The target is bacterial ureidoglycolate hydrolase.

Target sequence: MTSTATTANPNIDSNSNSNNEPYAVSNTAPNYLNPDIASDLALLDIPIIKATPESLKGYGFFVDEPDTFDIEITRWPAQGWRKVDEDTGDEGGVTEGTFISSWKGDYLFGRNKAVDGHYIIGYNQRPEIAVDNHNDKPSQLILWHANYHPDGGQMFYPKSNQPFLLPLALPGDDVKPQDFVCFYFNGDRGAYIHANIWHEGVFAIEGEQEFADKQGAVHARISVDFGKEFNCLLRVDLTQLPT

Starting minibinder: GLEKKKKLAKKLLKALEEFQAAKSPGDEDDDYLVSLVTLNFRANDMKRNPDKITKEKVEKSMKTLKKLAKFAEDNPKRKKIVAKKDAILKELGQ

Predicted starting complex, target first:
Amino acid sequence: MTSTATTANPNIDSNSNSNNEPYAVSNTAPNYLNPDIASDLALLDIPIIKATPESLKGYGFFVDEPDTFDIEITRWPAQGWRKVDEDTGDEGGVTEGTFISSWKGDYLFGRNKAVDGHYIIGYNQRPEIAVDNHNDKPSQLILWHANYHPDGGQMFYPKSNQPFLLPLALPGDDVKPQDFVCFYFNGDRGAYIHANIWHEGVFAIEGEQEFADKQGAVHARISVDFGKEFNCLLRVDLTQLPT
Amino acid sequence: GLEKKKKLAKKLLKALEEFQAAKSPGDEDDDYLVSLVTLNFRANDMKRNPDKITKEKVEKSMKTLKKLAKFAEDNPKRKKIVAKKDAILKELGQ
């Protein structure tokens, strides 16, 4: 996850949405602590794929040496038909930090220390009935949003060598929920995600997990909201993870 | 009516945004984050479905606001916003 909480919800009260444009569903910046998710949305199961050098082709690759790894940066990248989220940019530069993925009951939070970001990145239960005091380990990961960065890739390197997940889709503004696959990483190696790959951050399977993070310093973000655009949420069945 | 309830839900959402913007040192606390997210979700549900607002939903929202209010104790701006949110919720319960 490279998005920040400070850019998650543009102020639209002054505009009233009188333009009657479809962009509000596909092009508005997400509010990561205030997602507007309808009740009773269909859950679309996405496949789980073990990460290997072959399966990752086109999405990214493994990282063995995080301290010396160079990520892709493209200044002033070409923009597709989806709008860039407000208060995100493409000015170049690289920043490093720590990304923390942690479960609290049915909620999965992401914290990006490099940009002081706090996000809801997933759920163990339908958002309308999620609770913060569920003590069992998560049985599913439900996703409401994804994004891509045209100006650079992103590296996540696990600090604890525990398994983790990356739900990803190949590039394209015409992305569909069915295009997503969830990569399972066993935690022995880090992950690099190419620029333009759809993703929603990096996901602890249970508890809390820290990752070394390397990303663009001002990271342009284009978003998809599965509920608003497709009337569904993505689901990863955590009981089906590789053993 | 329903338009008034929808307007009140929109005011509640704006007040939550103002609360978050008035940052405090405790904002990394998981209980803060869950309380904020929960109340935002319920306010969006009330905005989307003003005809389905019940006393039970309002009471649950008021309980969540009490939890969130713990993160306003040392913040005068947040204290004012908590009072505003409480008044909005009480009116929504009518």

All structures and binding effects here are computational predictions, with no experimental measurements behind them.

Trial 1 makes the swaps T38L/R48K in the binder, and the variant ranks far lower than the starting design. Both positions lie on helix 2. Beforehand, Thr38 hydrogen bonds to the target's Tyr107, while Arg48 forms a salt bridge with the target's Asp36 and rests against its Ala38. The variant cannot be placed reliably on the target, so there are no new contacts to inspect. Leucine has no hydroxyl to offer, and lysine keeps the positive charge but has a shorter reach and fewer hydrogen bond donors than arginine. Either difference could matter. The starting design remains the parent sequence, meaning the best design so far and the one that receives the next swaps.

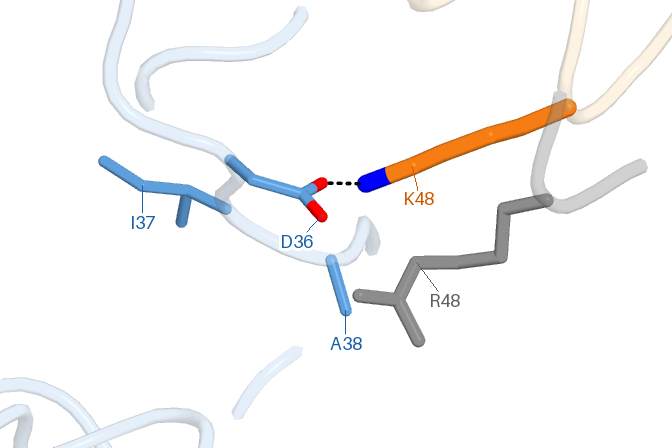
R48K beside target Asp36, Ile37 and Ala38, with the old side chain in gray, the new one in orange and the target's residues in blue. Each close-up shows one of several predicted models, with close polar atoms joined by dashes; only those that persist from model to model count as bonds in the text.

In trial 2, V37F/N40F/N44R is predicted to be very damaging. In the parent sequence, Val37 on helix 2 sits against a hydrophobic patch formed by the target's Leu33, Tyr107 and Ile120. Further along that helix, Asn40 hydrogen bonds to the backbone of target Leu33, and Asn44 to target Asn34. The swaps enlarge side chains on successive turns of the binding face, and no dependable model of the complex results. Crowding somewhere along that face is plausible, but the blame cannot be assigned to one swap. None is kept.

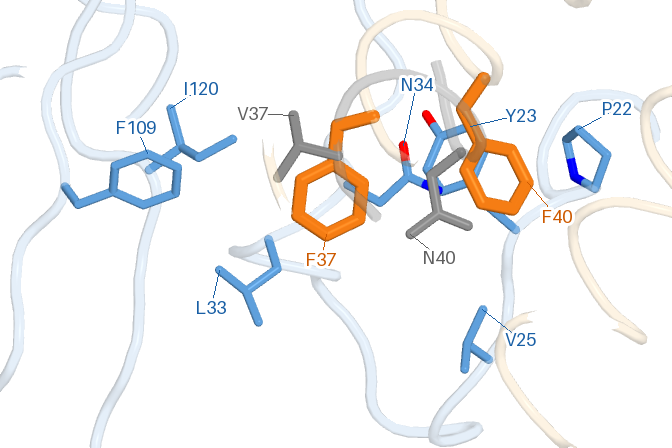
V37F and N40F, shown with target residues including Leu33, Asn34, Phe109 and Ile120.

Trial 3 is V37A alone, and predicted binding is weaker. Alanine suits a helix well, but it lacks the branching methyl groups with which valine reaches the target's Leu33, Tyr107 and Ile120. The variant's position on the target is uncertain, so the explanation is an inference: the smaller side chain probably leaves this hydrophobic patch underfilled. Val37 stays.

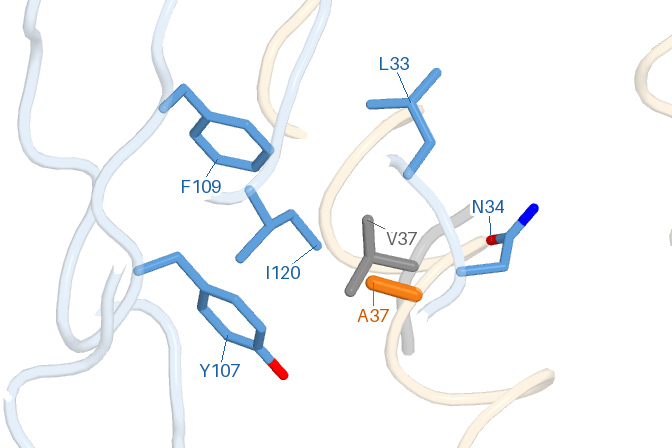
V37A among target Leu33, Asn34, Tyr107, Phe109 and Ile120.

With D31W, trial 4 ranks far worse than the parent sequence. Binder Asp31, near the beginning of helix 2, makes a salt bridge with target Lys104 but also lies close to the like-charged target Asp132. Tryptophan removes both the attraction and the possible repulsion, and the modelling no longer settles on a bound arrangement. The salt bridge may be worth more than the repulsion costs, or a large ring may fit poorly beside these charged side chains. The swap is dropped.

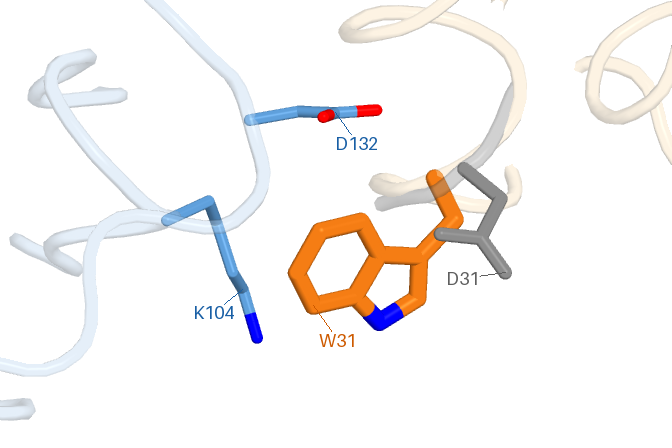
D31W with target Lys104 and Asp132.

Trial 5 combines N40H/N44R, and predicted binding is much weaker. The binder's original asparagines lie along a target loop, where Asn40 bonds to the Leu33 backbone and touches Asn34, and Asn44 bonds to Asn34 and touches Asp36. The variant gives no trustworthy complex to compare with this. N44R is shared with trial 2, which suggests that a long, charged arginine is a poor substitute for the compact amide, although neither trial tests it alone. The parent sequence is unchanged.

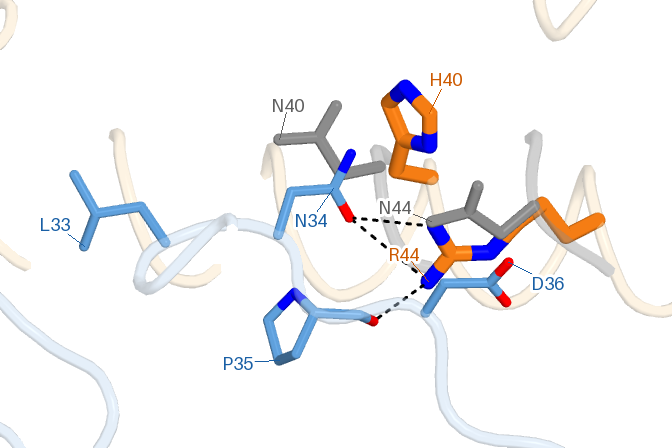
N40H and N44R alongside target Leu33, Asn34, Pro35 and Asp36.

The single swap in trial 6, N40Y, is predicted to be advantageous. The binder gives up the hydrogen bond from Asn40 to the backbone of target Leu33, and Tyr40 instead lies against target Leu33 and Asn34. Binder Leu36, one turn away, also loses its contact with target Leu33. The broad ring apparently covers the loop well enough to repay both losses. This shows that position 40 can accept an aromatic residue, which shifts suspicion in trials 2 and 5 toward the other swaps. N40Y enters the parent sequence.

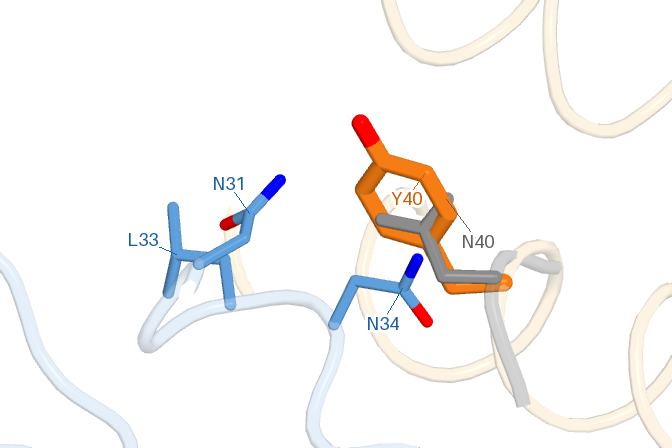
N40Y next to target Asn31, Leu33 and Asn34.

Trial 7 adds F41R/D45Y/E56K and ranks higher. Phe41 on helix 2 had rested against Pro127 and Glu128 in another target loop. Arg41 still touches Glu128 and now hydrogen bonds to the target backbone at Glu128 and Ala130. Arginine suits such a loop because its long stem can pack while its tip donates hydrogen bonds to exposed carbonyls. Binder positions 45, on helix 2, and 56, on helix 3, make no lasting target contact before or after. F41R is therefore the likeliest contributor, but the gain belongs to the set, and all three swaps are carried forward.

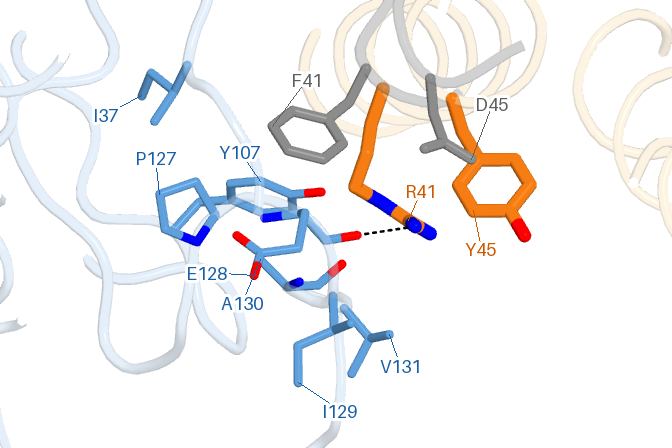
F41R and D45Y, with target Ile37, Tyr107 and the stretch from Pro127 to Val131.

For L2K/K47L in trial 8, predicted binding is stronger. Binder position 2, on helix 1, has no steady contact with the target as either residue. Lys47 on helix 2 only grazes target Asp36, and Leu47 holds no contact. Elsewhere, binder Thr38 gains a hydrogen bond to target Asp132, while binder Arg48 loses one to the backbone of target Ile37. These contacts do not explain the improvement. Both swaps join the parent sequence.

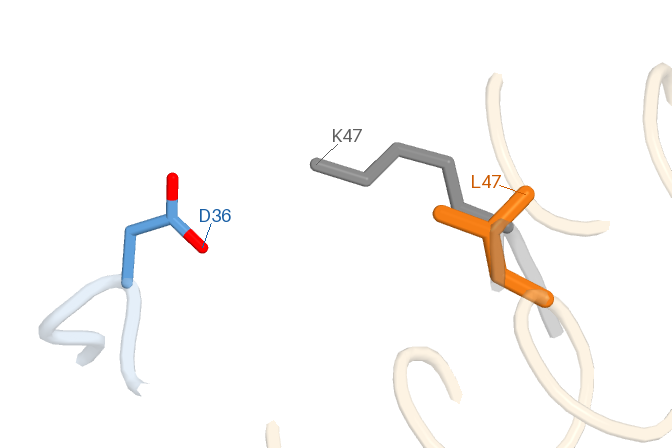
K47L shown with target Asp36.

Trial 9 introduces D30W, which ranks better than the parent sequence. Asp30, at the beginning of helix 2, had formed salt bridges with target Lys104 and Arg111 while sitting near the negatively charged target Glu208. Trp30 spreads across the target's strand residues Ser102, Lys104, Phe109 and Arg111, and hydrogen bonds to Glu208. Binder Val34 also gains contact with target Phe109, and binder Arg41 adds packing against target Glu128.

Lysine and arginine have long stems that can support an aromatic ring, and the indole NH can turn a nearby acid into a partner. Together these effects seem to outweigh the lost salt bridges. The same substitution at neighboring position 31 ranks far worse in trial 4, a reminder that adjacent helix residues point about 100 degrees apart and meet different surroundings. D30W is kept.

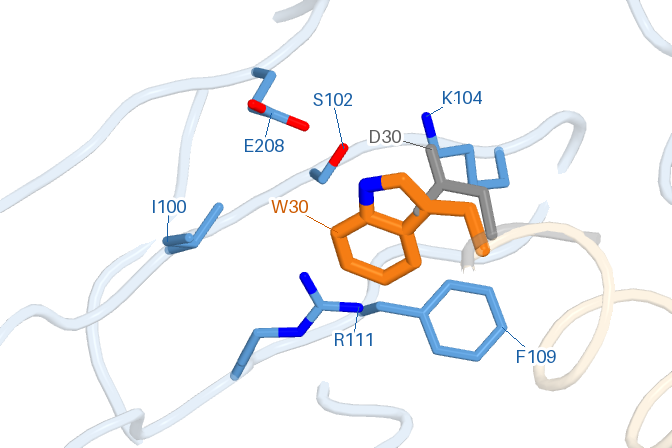
D30W with target Ile100, Ser102, Lys104, Phe109, Arg111 and Glu208.

In trial 10, Q20M/E28S/N44H ranks far lower. In the parent sequence, Gln20 on helix 1 hydrogen bonds to target Asn31, the loop residue Glu28 makes a backbone hydrogen bond with target Arg111, and Asn44 bonds to target Asn34. The variant has no convincing placement. Methionine cannot reproduce glutamine's amide bonding, and histidine presents its donor and acceptor differently from asparagine, so disrupted pairing with the target's asparagines is a reasonable guess. The effects cannot be separated, and all three swaps are discarded.

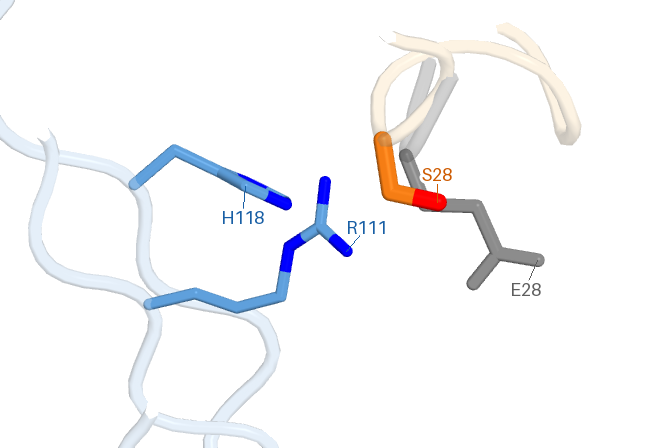
E28S near target Arg111 and His118, with the variant laid onto the parent sequence's pose.

Trial 11 tests V37F by itself, and the swap is predicted to be severely damaging. Binder Val37 at this stage nestles among target Leu33, Tyr107, Phe109 and Ile120, whereas the phenylalanine variant yields no reliable complex. Taken with V37A, this suggests a site that selects for size as well as hydrophobicity, with alanine too small and phenylalanine too large. V37F might also have been enough to account for trial 2, although the parent sequence was different then. Valine is retained.

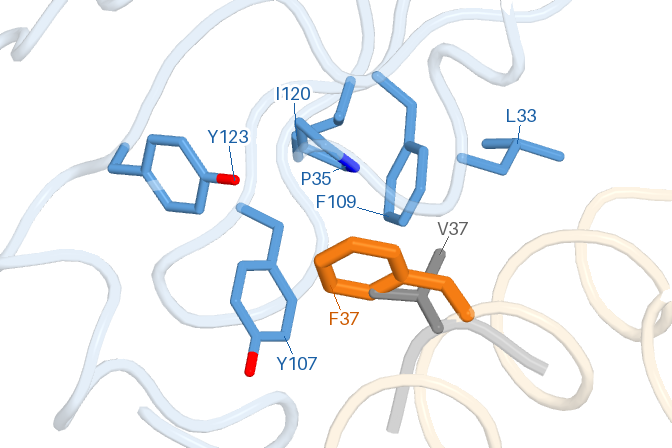
V37F amid target Leu33, Pro35, Tyr107, Phe109, Ile120 and Tyr123.

E28A, in trial 12, is predicted to be tolerated, with the ranking essentially unchanged. Alanine preserves this binder loop's backbone hydrogen bond with target Arg111, which does not require the glutamate side chain. It also removes a negative charge near target Asp116, without evident benefit. That repulsion may be mild, as is common where side chains can turn toward water. The parent sequence keeps Glu28.

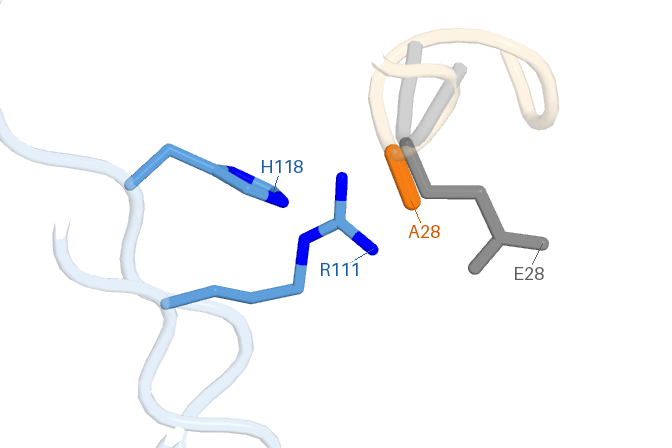
E28A beside target Arg111 and His118.

Trial 13 pairs L13H/R41H, and predicted binding is weaker. On helix 1, Leu13 had only brushed target Asn34, and His13 now hydrogen bonds to it. On helix 2, His41 contacts target Tyr107 and Tyr123 and hydrogen bonds to the latter, but it gives up arginine's packing along target Glu128 to Ala130 and the backbone bonds there. Binder Trp30 also loses its bond to target Glu208. Releasing the target loop probably costs more than the new contacts return, though L13H could share responsibility. Neither swap is adopted.

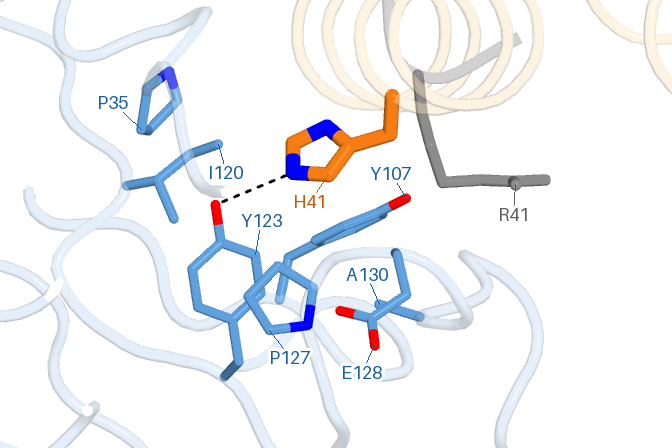
R41H with target residues including Tyr107, Tyr123, Pro127, Glu128 and Ala130.

In trial 14, R48Y ranks about level with the parent sequence. Binder Arg48, toward the far end of helix 2, hydrogen bonds to target Ser39 in this background. Tyr48 makes no persistent contact, while binder Thr38 picks up packing against target Asp132. The arginine thus appears dispensable here. That hints at T38L as the harmful swap in trial 1, with the caveat that Arg48 had different partners in the starting design. R48Y is not carried forward.

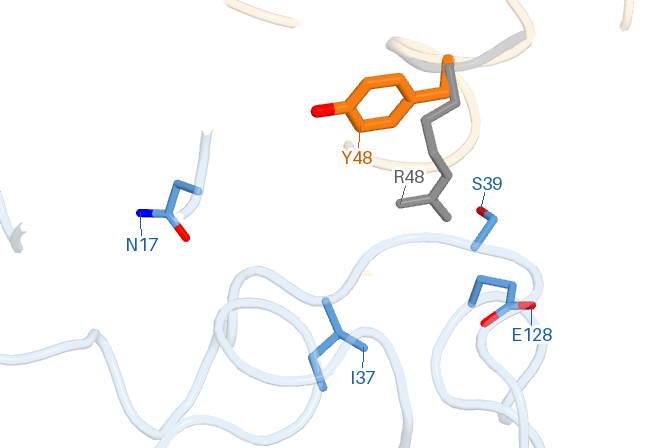
R48Y shown with target Asn17, Ile37, Ser39 and Glu128.

Trial 15 makes Q20N/W30Y/V37Y, and the variant ranks far worse. No bound arrangement can be trusted, leaving only the old contacts to reason from. Asparagine shortens the side chain that reaches target Asn31, and tyrosine at position 30 offers a smaller ring to the surface around target Phe109 and Arg111. Tyr37 brings a bulky, polar-tipped ring to the hydrophobic site that valine fills. Given the result for V37F, V37Y is the leading suspect, though it is not isolated. The parent sequence stands.

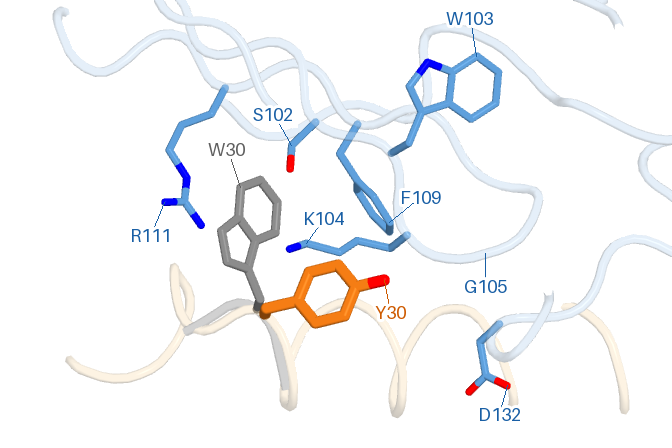
W30Y near target Ser102, Lys104, Phe109 and Arg111, with the variant superimposed on the parent sequence's pose.

The best design overall is the one from trial 9, which carries L2K/D30W/N40Y/F41R/D45Y/K47L/E56K. It ranks far higher than the starting design, and its interface is predicted with confidence.

Final sequence: GKEKKKKLAKKLLKALEEFQAAKSPGDEDWDYLVSLVTLYRRANYMLRNPDKITKKKVEKSMKTLKKLAKFAEDNPKRKKIVAKKDAILKELGQ

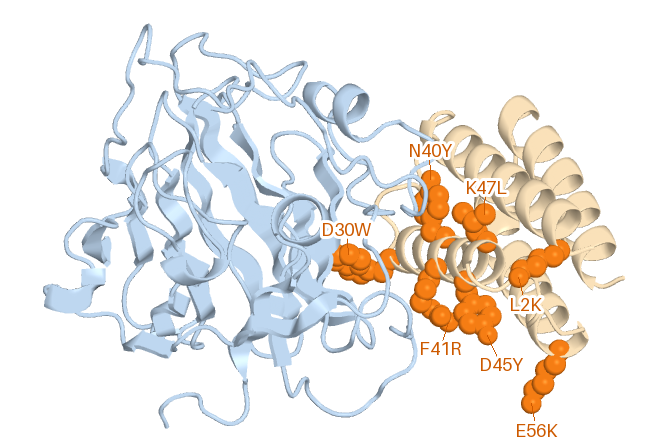
The whole final complex, with the target in pale blue, the binder in pale orange and the side chains that differ from the start as orange spheres.

For this target, the predictions favor a binding helix with compact hydrophobic residues in the middle and larger side chains on either side. Binder Leu33, Val34 and Val37 cover the patch around the target's Leu33, Tyr107, Phe109 and Ile120, and valine is the best of the residues tried at position 37. Flanking them, the two gains traced to single swaps are both aromatic: tryptophan at 30, lying across the target's strands and bonding to its Glu208, and tyrosine at 40, covering the target's Leu33 and Asn34 and, in the final model, bonding to its Asn31.

Around that center, the favored design uses polar side chains matched to nearby partners. Binder Arg41 engages the target backbone at Glu128 and Ala130, while binder Gln20, Thr38 and Asn44 bond to target Asn31, Asp132 and Asn34 respectively, although the evidence for these four comes only from combined swaps. Binder positions 28 and 48 look more forgiving. The predictions argue against shrinking Val37 or making it aromatic, and against tryptophan at 31. More tentatively, they disfavor leucine at 38, histidine at 41 and larger replacements for Asn44.